How can a small helical protein grip a surface where oily groups lie among acids and amides? It must cover the hydrophobic side chains without stranding polar ones away from water. That is the problem posed by a helical site on a STAS/SEC14 domain-containing protein from Hymenobacter. All structures here, and all changes in binding judged from them, are computed rather than measured.

The target: MIPTPPLPLLQLTPRPDLGILMGRWGFQPGPAQLPAAYEELARVGLREKCCFWLQDIRRRTLNDPQTTQWLLTDFFPDMAAQLGARLCVAYLVGPDLHQQIVTGPAFAPIDSYTGQPFVVGFFGDEGEAISWLTAQQEAAHP

The starting minibinder, the first running best: MYSSEEFREAVDELVDIMVRAVEEDSRELVNEAFDKAEEILENADGYPPIMMLIFSQVKSLDPELREIGEERYAELKEKGRARRQ

The predicted pose of the binder on its target:
Amino acid sequence: MIPTPPLPLLQLTPRPDLGILMGRWGFQPGPAQLPAAYEELARVGLREKCCFWLQDIRRRTLNDPQTTQWLLTDFFPDMAAQLGARLCVAYLVGPDLHQQIVTGPAFAPIDSYTGQPFVVGFFGDEGEAISWLTAQQEAAHP
Amino acid sequence: MYSSEEFREAVDELVDIMVRAVEEDSRELVNEAFDKAEEILENADGYPPIMMLIFSQVKSLDPELREIGEERYAELKEKGRARRQ
């Protein structure tokens, strides 16, 4: 029997070879766990000077509406300002959630972020998420 | 500057004030919560956790109190940004 280590709430892995910061969410957090997770995400993002993030939330659901609004109106703009560059966040989601996002009004389409200090995309496939982030990198440094 | 334990205690006090503000629908307690939050930000590196906590609680307030809370939130956000520069 091979022991399986417990999953952390958020595992952050800088990938300098890809120019991205990977965040893998191990489970659905309670509200009290979210602030510390976002503090750690901010700290690592600033330390690595990385404005291309992949956030794997396949093991959880979307944030509650208040947290989502805070991310879009406060956290992401503040991170972009501190990084001095546009922040690009690719969410990797499970197939059921991806279908809900694609068919529902919960989030704006990618092109509606034109002129915003950040952009958010949702993907059902890790390769697609990474390809999108690579395209954003090329657009920022042509 | 706060130790880790002092920071935790200060955040617990803030949470208690915010819970009471929501339960009592109290203008005075909303302002006390923001005064406490400002104190924490002056003495510790708690910007994302404190701002997230307060943002969430402000959205739970009844409309009149929410207007006050949003104004105080914007002021606190500006002070936090100035500190980080």

The binder's third helix lays Pro49, Met52 and Phe55 across a patch that includes the target's Pro35 and Trp70. From its fourth helix, Tyr73, Lys77 and Arg81 reach the target's Asp74 and Asp78. Each trial mutates the binder and is compared with the running best, which stays unless replaced.

Trial 1. What follows from glutamate in place of Tyr47 and asparagine in place of Arg81?

Prediction: The variant ranks lower. Originally Tyr47 grazes the target's Asp78 and Arg81 forms a salt bridge with it, but now no reliable pose emerges. Removing a positive partner while adding an acid nearby plausibly disfavors this aspartate.

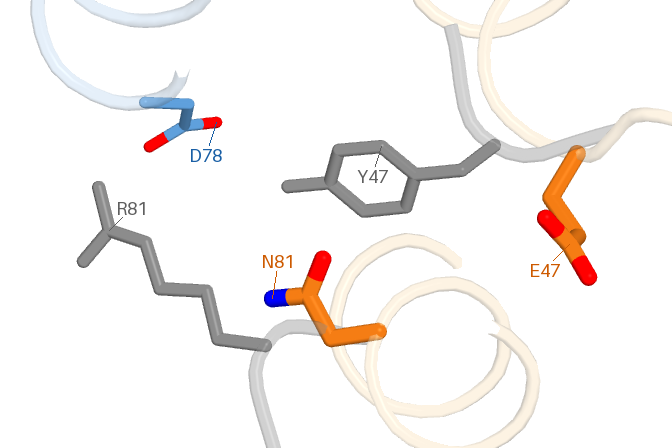
Glu47 and Asn81 near the target's Asp78, with old side chains gray, new ones orange and target residues blue. Dashes in these pictures mark polar contacts in a single prediction; only those that persist from model to model count as bonds in the text.

Trial 2. How does the binder fare with phenylalanine in place of Tyr47 and arginine in place of Met52?

Prediction: The pair is predicted to be damaging, and the binder's placement becomes uncertain. Position 47 loses only a hydroxyl, whereas Met52 had nestled among the target's Leu34, Pro35, Tyr38, Thr67 and Trp70. A charge in that largely nonpolar hollow is the likelier culprit.

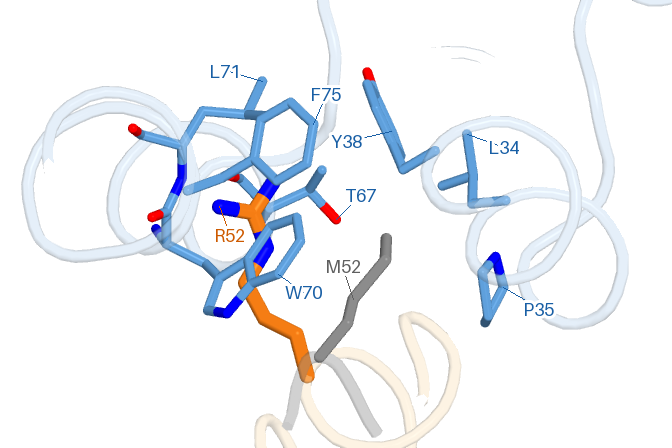
Arg52 in place of methionine, laid onto the earlier pose near the target's Leu34, Pro35 and Trp70.

Trial 3. What about phenylalanine in place of Pro48 and methionine in place of Ser56?

Prediction: This design ranks far higher and becomes the running best. Pro48 hardly reached the target's Glu39; Phe48 makes a backbone hydrogen bond to it and rests against the target's Ala42, Trp70, Phe75, Asp78 and Met79. Met56 lies along the target's Gln66 and Thr67, where serine had no lasting contact. Both probably help by burying surface, though their shares are unknown.

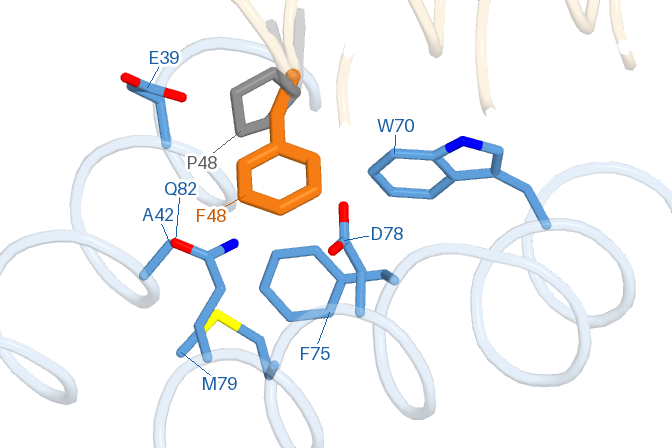
Phe48 in place of proline among the target's Glu39, Trp70, Phe75 and Met79.

Trial 4. What comes of aspartate in place of Tyr47 and glutamine in place of Met51?

Prediction: Much weaker binding is predicted. Tyr47 only skimmed the target's Glu39 and Asp78, and Met51 its Trp70. Now the binder shifts: Asp47 brushes the target's Ser112, Gln51 finds no partner, and Phe48 leaves the target's Asp78 and Met79. Repulsion between acids may be responsible, which would also fit Glu47.

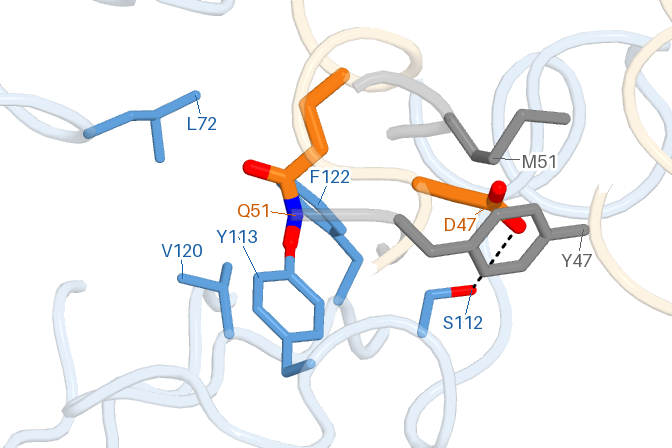
Asp47 and Gln51 with the target's Ser112 and Tyr113, the old binder laid onto the new pose.

Trial 5. What is the effect of valine in place of Phe55 and leucine in place of Lys77?

Prediction: The design ranks far lower. Phe55 had covered the target's Gln69 and Trp70, and Lys77 had paired with its Asp74. The binder adopts another pose, in which neither replacement holds a contact. Valine may lack the reach, and leucine cannot form a salt bridge.

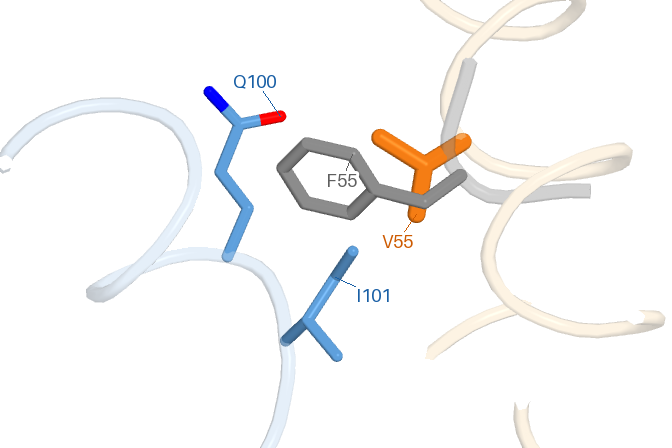
Val55 in place of phenylalanine with the target's Gln100 and Ile101, the old binder laid onto the new pose.

Trial 6. And with glutamate in place of Phe55 and tyrosine in place of Lys77?

Prediction: These mutations are predicted to destabilize the complex greatly, leaving no trustworthy pose. An acid is presumably a poor cover for the target's Trp70, and tyrosine offers its Asp74 no countercharge.

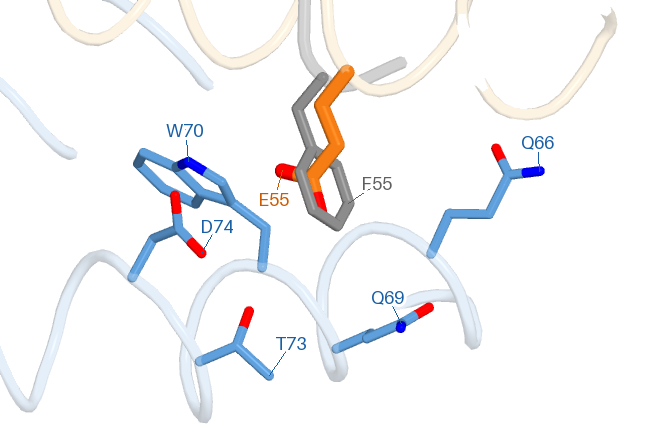
Glu55 in place of phenylalanine, laid onto the earlier pose beside the target's Gln69, Trp70 and Asp74.

Trial 7. What does serine in place of both Met56 and Lys59 do?

Prediction: The variant is predicted to bind more weakly. Ser56 hydrogen-bonds to the target's Gln66 but gives up methionine's packing there and on Thr67; position 59 remains marginal. Phe48 also trades the target's Asp78 and Met79 for Tyr38. The new bond apparently cannot repay the lost packing.

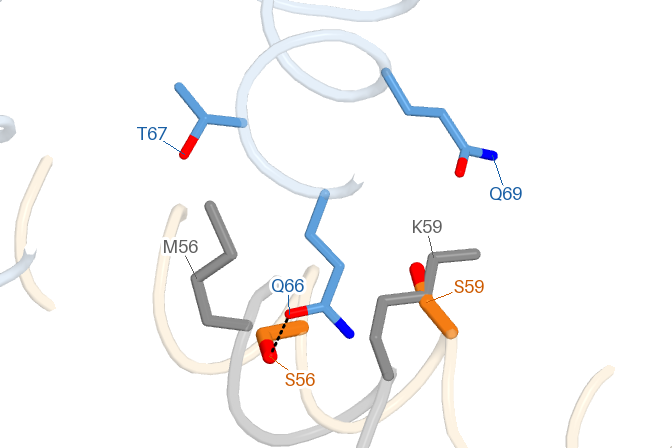
Ser56 and Ser59 beside the target's Gln66, Thr67 and Gln69.

Trial 8. Where do glycine in place of Phe48 and phenylalanine in place of Met52 lead?

Prediction: The design ranks far lower, with no dependable pose. Glycine removes the ring that lay against the target's Trp70, Phe75 and Met79, and tends to loosen a helix. That could suffice, so little can be concluded about Phe52.

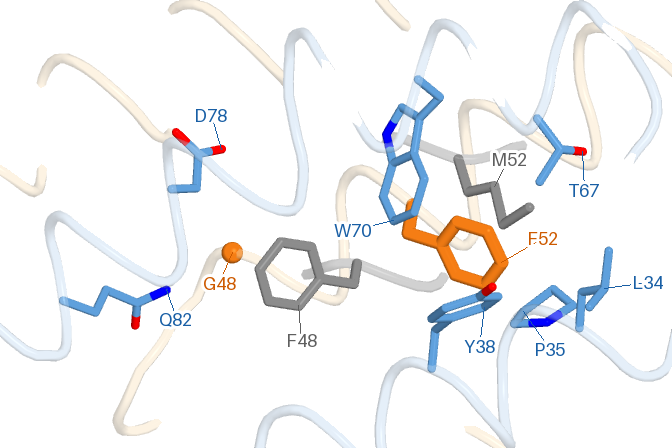
Gly48 and Phe52 with the target's Leu34, Pro35, Trp70 and Asp78.

Trial 9. How do serine in place of Asp45 and arginine in place of Tyr73 compare with the running best?

Prediction: They rank lower. Loop position 45 stays at the fringe of the target's Glu39. Tyr73 had hydrogen-bonded to the target's Trp70 and Asp74; Arg73 instead forms a salt bridge with Asp74, while Lys77 stops packing against that aspartate. A second cation may simply compete for the same acid.

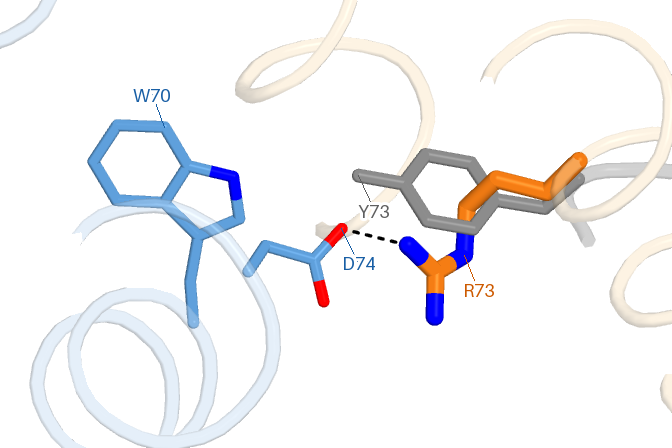
Arg73 in place of tyrosine beside the target's Trp70 and Asp74.

Trial 10. What happens with leucine in place of both Phe55 and Lys77?

Prediction: The pair is predicted to be severely damaging. The binder docks differently, with Leu55 unengaged and Leu77 against the target's Thr103. Hydrophobicity alone seems unable to replace the ring on the target's Trp70 and the charge at its Asp74.

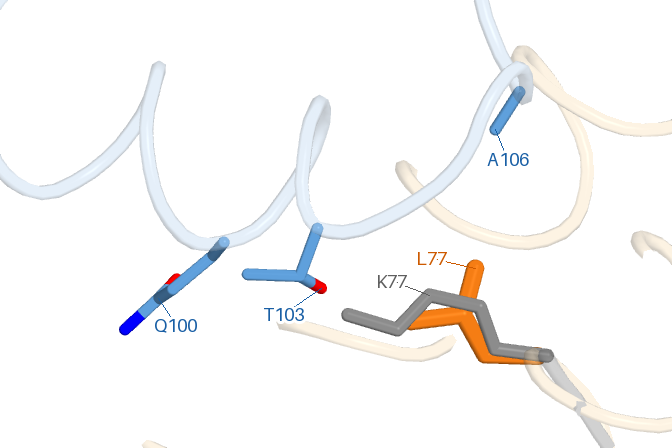
Leu77 in place of lysine near the target's Thr103, the old binder laid onto the new pose.

Trial 11. What results from alanine in place of Gly46 and tyrosine in place of Met52?

Prediction: The pair is predicted to be advantageous, giving a new running best. Tyr52 keeps methionine's packing on the target's Pro35, Thr67 and Trp70, loses that on Leu34, and adds a hydrogen bond to Thr67. Ala46 loses glycine's faint contact with the target's Glu39. The new bond may outweigh the loss of Tyr73's bond to the target's Trp70, though alanine could also help by stiffening the loop.

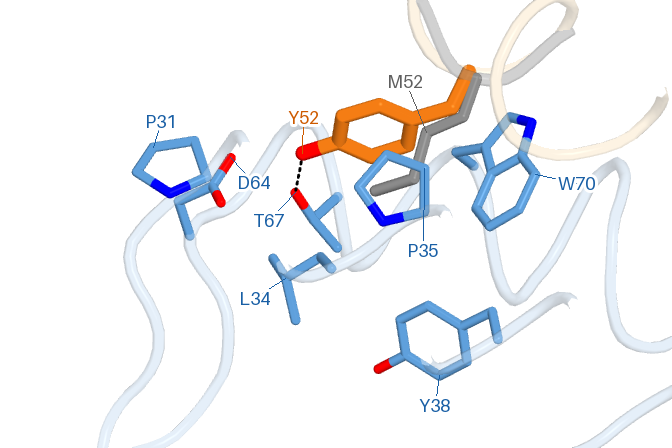
Tyr52 in place of methionine among the target's Pro35, Thr67 and Trp70.

Trial 12. What about methionine in place of Tyr52 and tyrosine in place of Phe55?

Prediction: The variant ranks far lower. Met52 packs broadly again but cannot hydrogen-bond to the target's Thr67, while Tyr55 covers the target's Gln69 and Trp70 as phenylalanine did. The contacts do not explain so large a drop; the added hydroxyl at 55 may carry its own cost.

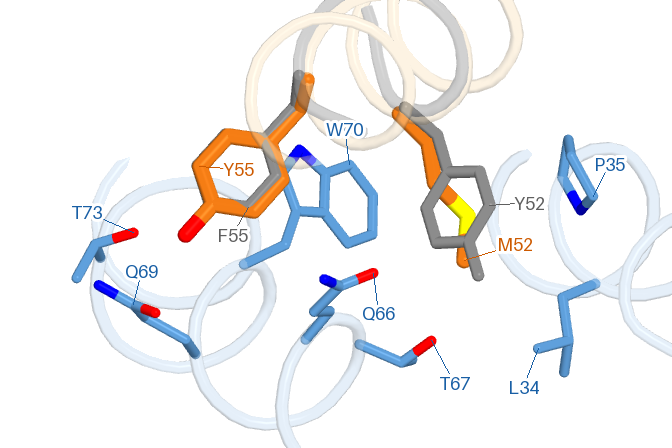
Met52 and Tyr55 with the target's Thr67, Gln69 and Trp70.

Trial 13. What do lysine in place of Arg81 and tryptophan in place of Gln85 bring?

Prediction: They are predicted to be tolerated, with little change, and are not carried forward. Lys81 preserves the salt bridge to the target's Asp78, suggesting either cation serves. Trp85 reaches the target's Gln82, where glutamine had no partner, and Arg84 pairs with the target's Glu39, without evident benefit.

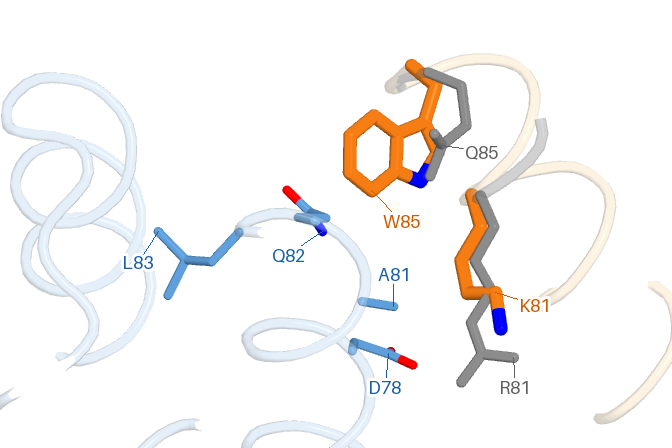
Lys81 and Trp85 near the target's Asp78 and Gln82.

Trial 14. What is the effect of tyrosine in place of Pro49?

Prediction: This mutation is predicted to stabilize the complex greatly and joins the running best. Proline lay against the target's Pro35 and Glu39. Tyrosine covers Pro35 and Ala36 and makes a backbone hydrogen bond to Glu39, probably through the amide hydrogen that proline lacks. Nearby, Leu53 settles onto the target's Pro35, and Tyr73 regains its bond to the target's Trp70.

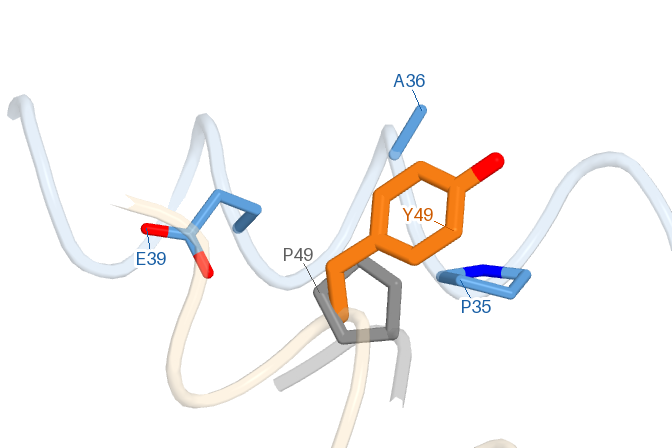
Tyr49 in place of proline beside the target's Pro35, Ala36 and Glu39.

Trial 15. How does the binder fare with histidine in place of Met51 and phenylalanine in place of Lys59?

Prediction: It is predicted to bind more weakly. His51, like methionine, only brushes the target's Trp70, and Phe59 lies on the target's Gln66 and Gln69, which lysine scarcely engaged. However, Phe48 loses its packing on the target's Glu39, and Tyr73 its bond to Trp70. Added edge contact may not offset disturbance at the center.

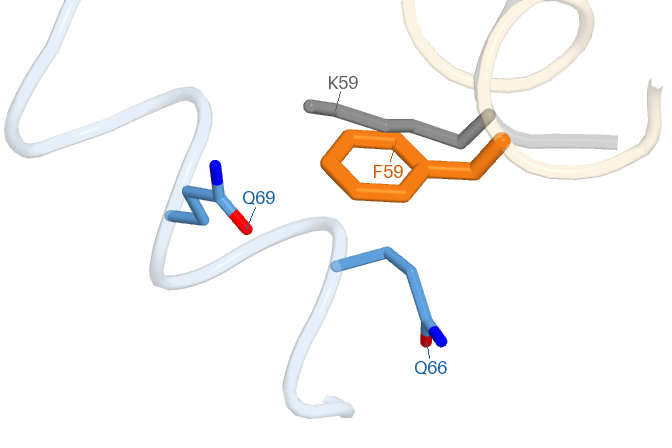
Phe59 in place of lysine beside the target's Gln66 and Gln69.

Trial 16. What follows from methionine in place of Tyr49?

Prediction: The design ranks lower. Met49 keeps the backbone bond to the target's Glu39 and the packing on Pro35 but misses Ala36. The pose shifts, and Met56 leaves the target's Thr67. The backbone bond alone therefore seems insufficient to explain tyrosine's advantage.

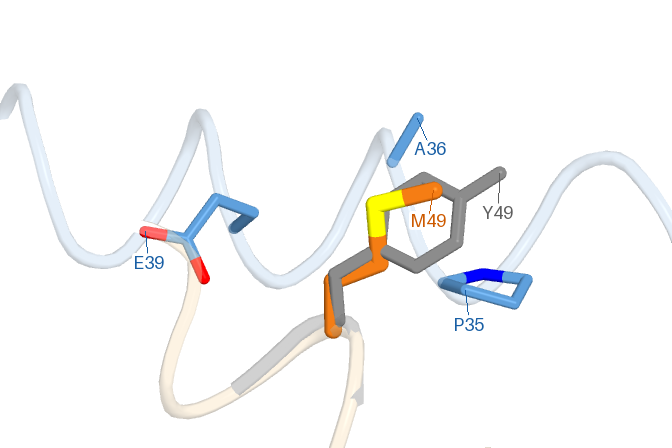
Met49 in place of tyrosine with the target's Pro35, Ala36 and Glu39.

Trial 17. What comes of histidine in place of Phe55 and isoleucine in place of Lys77?

Prediction: Far weaker binding is predicted. His55 still meets the target's Trp70 but not Gln69, and Ile77 forfeits lysine's salt bridge to the target's Asp74 and hydrogen bond to its Thr73 backbone. Every substitution of Lys77 has accompanied one of Phe55, so their costs cannot be separated.

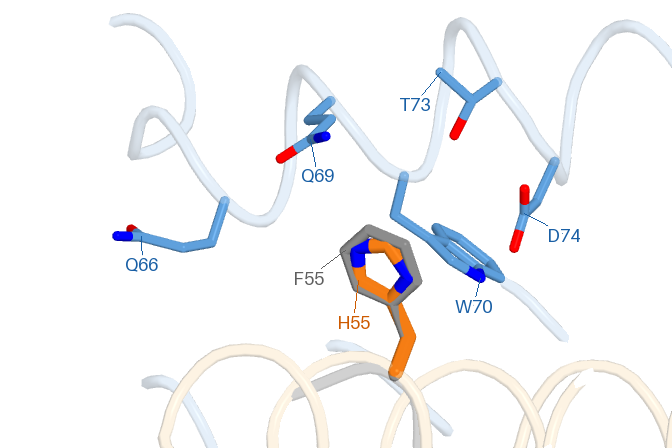
His55 in place of phenylalanine near the target's Gln69 and Trp70.

Trial 18. What about phenylalanine in place of Tyr49?

Prediction: It ranks about level, and tyrosine stays. Phe49 retains the packing on the target's Pro35 and Ala36 and the backbone bond to Glu39, suggesting that the ring matters more than the hydroxyl. Met56 again leaves the target's Thr67, so that loss probably does not explain the drop with Met49.

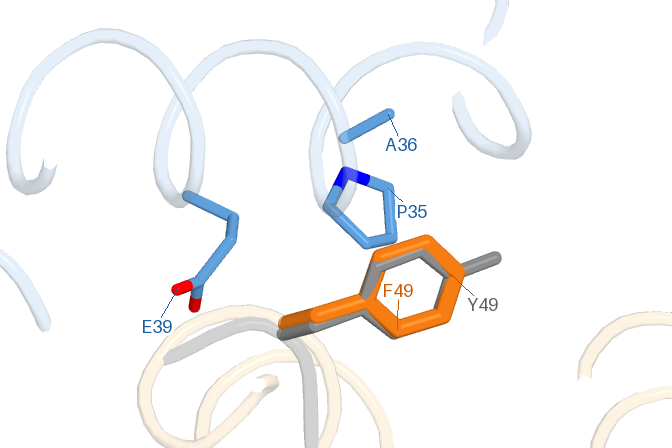
Phe49 in place of tyrosine with the target's Pro35, Ala36 and Glu39.

Trial 19. What happens with valine in place of Tyr49 and methionine in place of Leu53?

Prediction: The pair is predicted to destabilize the complex. Val49 keeps the backbone bond to the target's Glu39 but falls short of Ala36, and Met53 loses leucine's contact with the target's Pro35. Both changes plausibly leave this patch less covered.

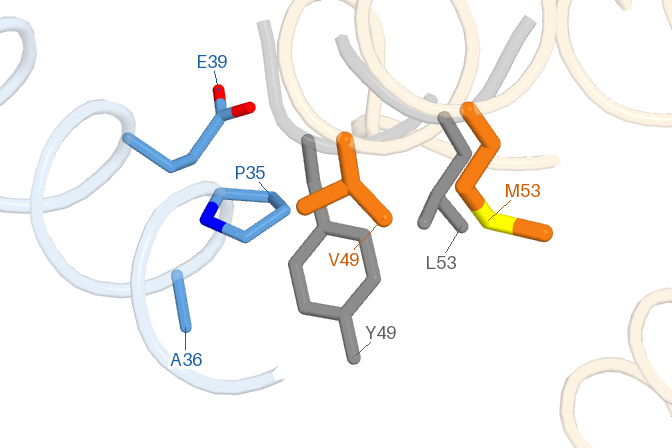
Val49 and Met53 with the target's Pro35, Ala36 and Glu39.

The best design overall comes from trial 14 and carries Ala46, Phe48, Tyr49, Tyr52 and Met56. It ranks far higher than the start, and its interface is predicted with confidence.

Its sequence: MYSSEEFREAVDELVDIMVRAVEEDSRELVNEAFDKAEEILENADAYFYIMYLIFMQVKSLDPELREIGEERYAELKEKGRARRQ

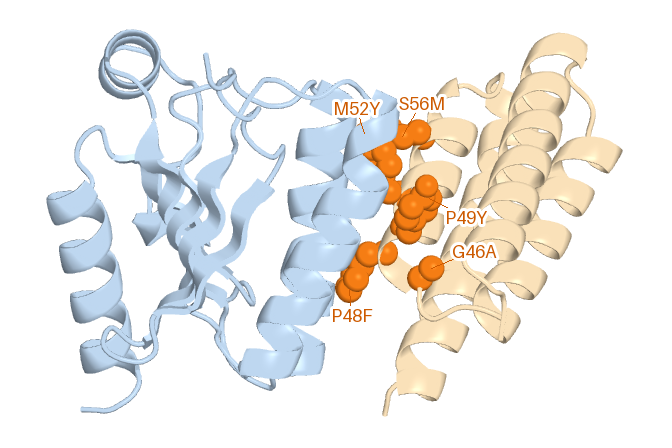
The final complex, with the target pale blue, the binder pale orange and side chains that differ from the start as orange spheres.

What, then, does this target want? The predictions favor an aromatic face on the binder's third helix: phenylalanine at 48 against the target's Trp70, Phe75 and Met79; tyrosine or phenylalanine at 49 over its Pro35 and Ala36; tyrosine at 52, bonded to its Thr67; and phenylalanine at 55 on its Gln69 and Trp70. Leu53 and Met56 extend that face, and the backbone at 47 to 49 engages the target's Glu39. On the fourth helix, they favor Tyr73 and Lys77 at the target's Asp74, and arginine or lysine at 81 for its Asp78.

The predictions disfavor non-aromatic residues at 49. On the less certain evidence of paired mutations, they also disfavor acids at 47, a charge at 52, arginine at 73, shrinking 48 or 56, and replacing Phe55 or Lys77.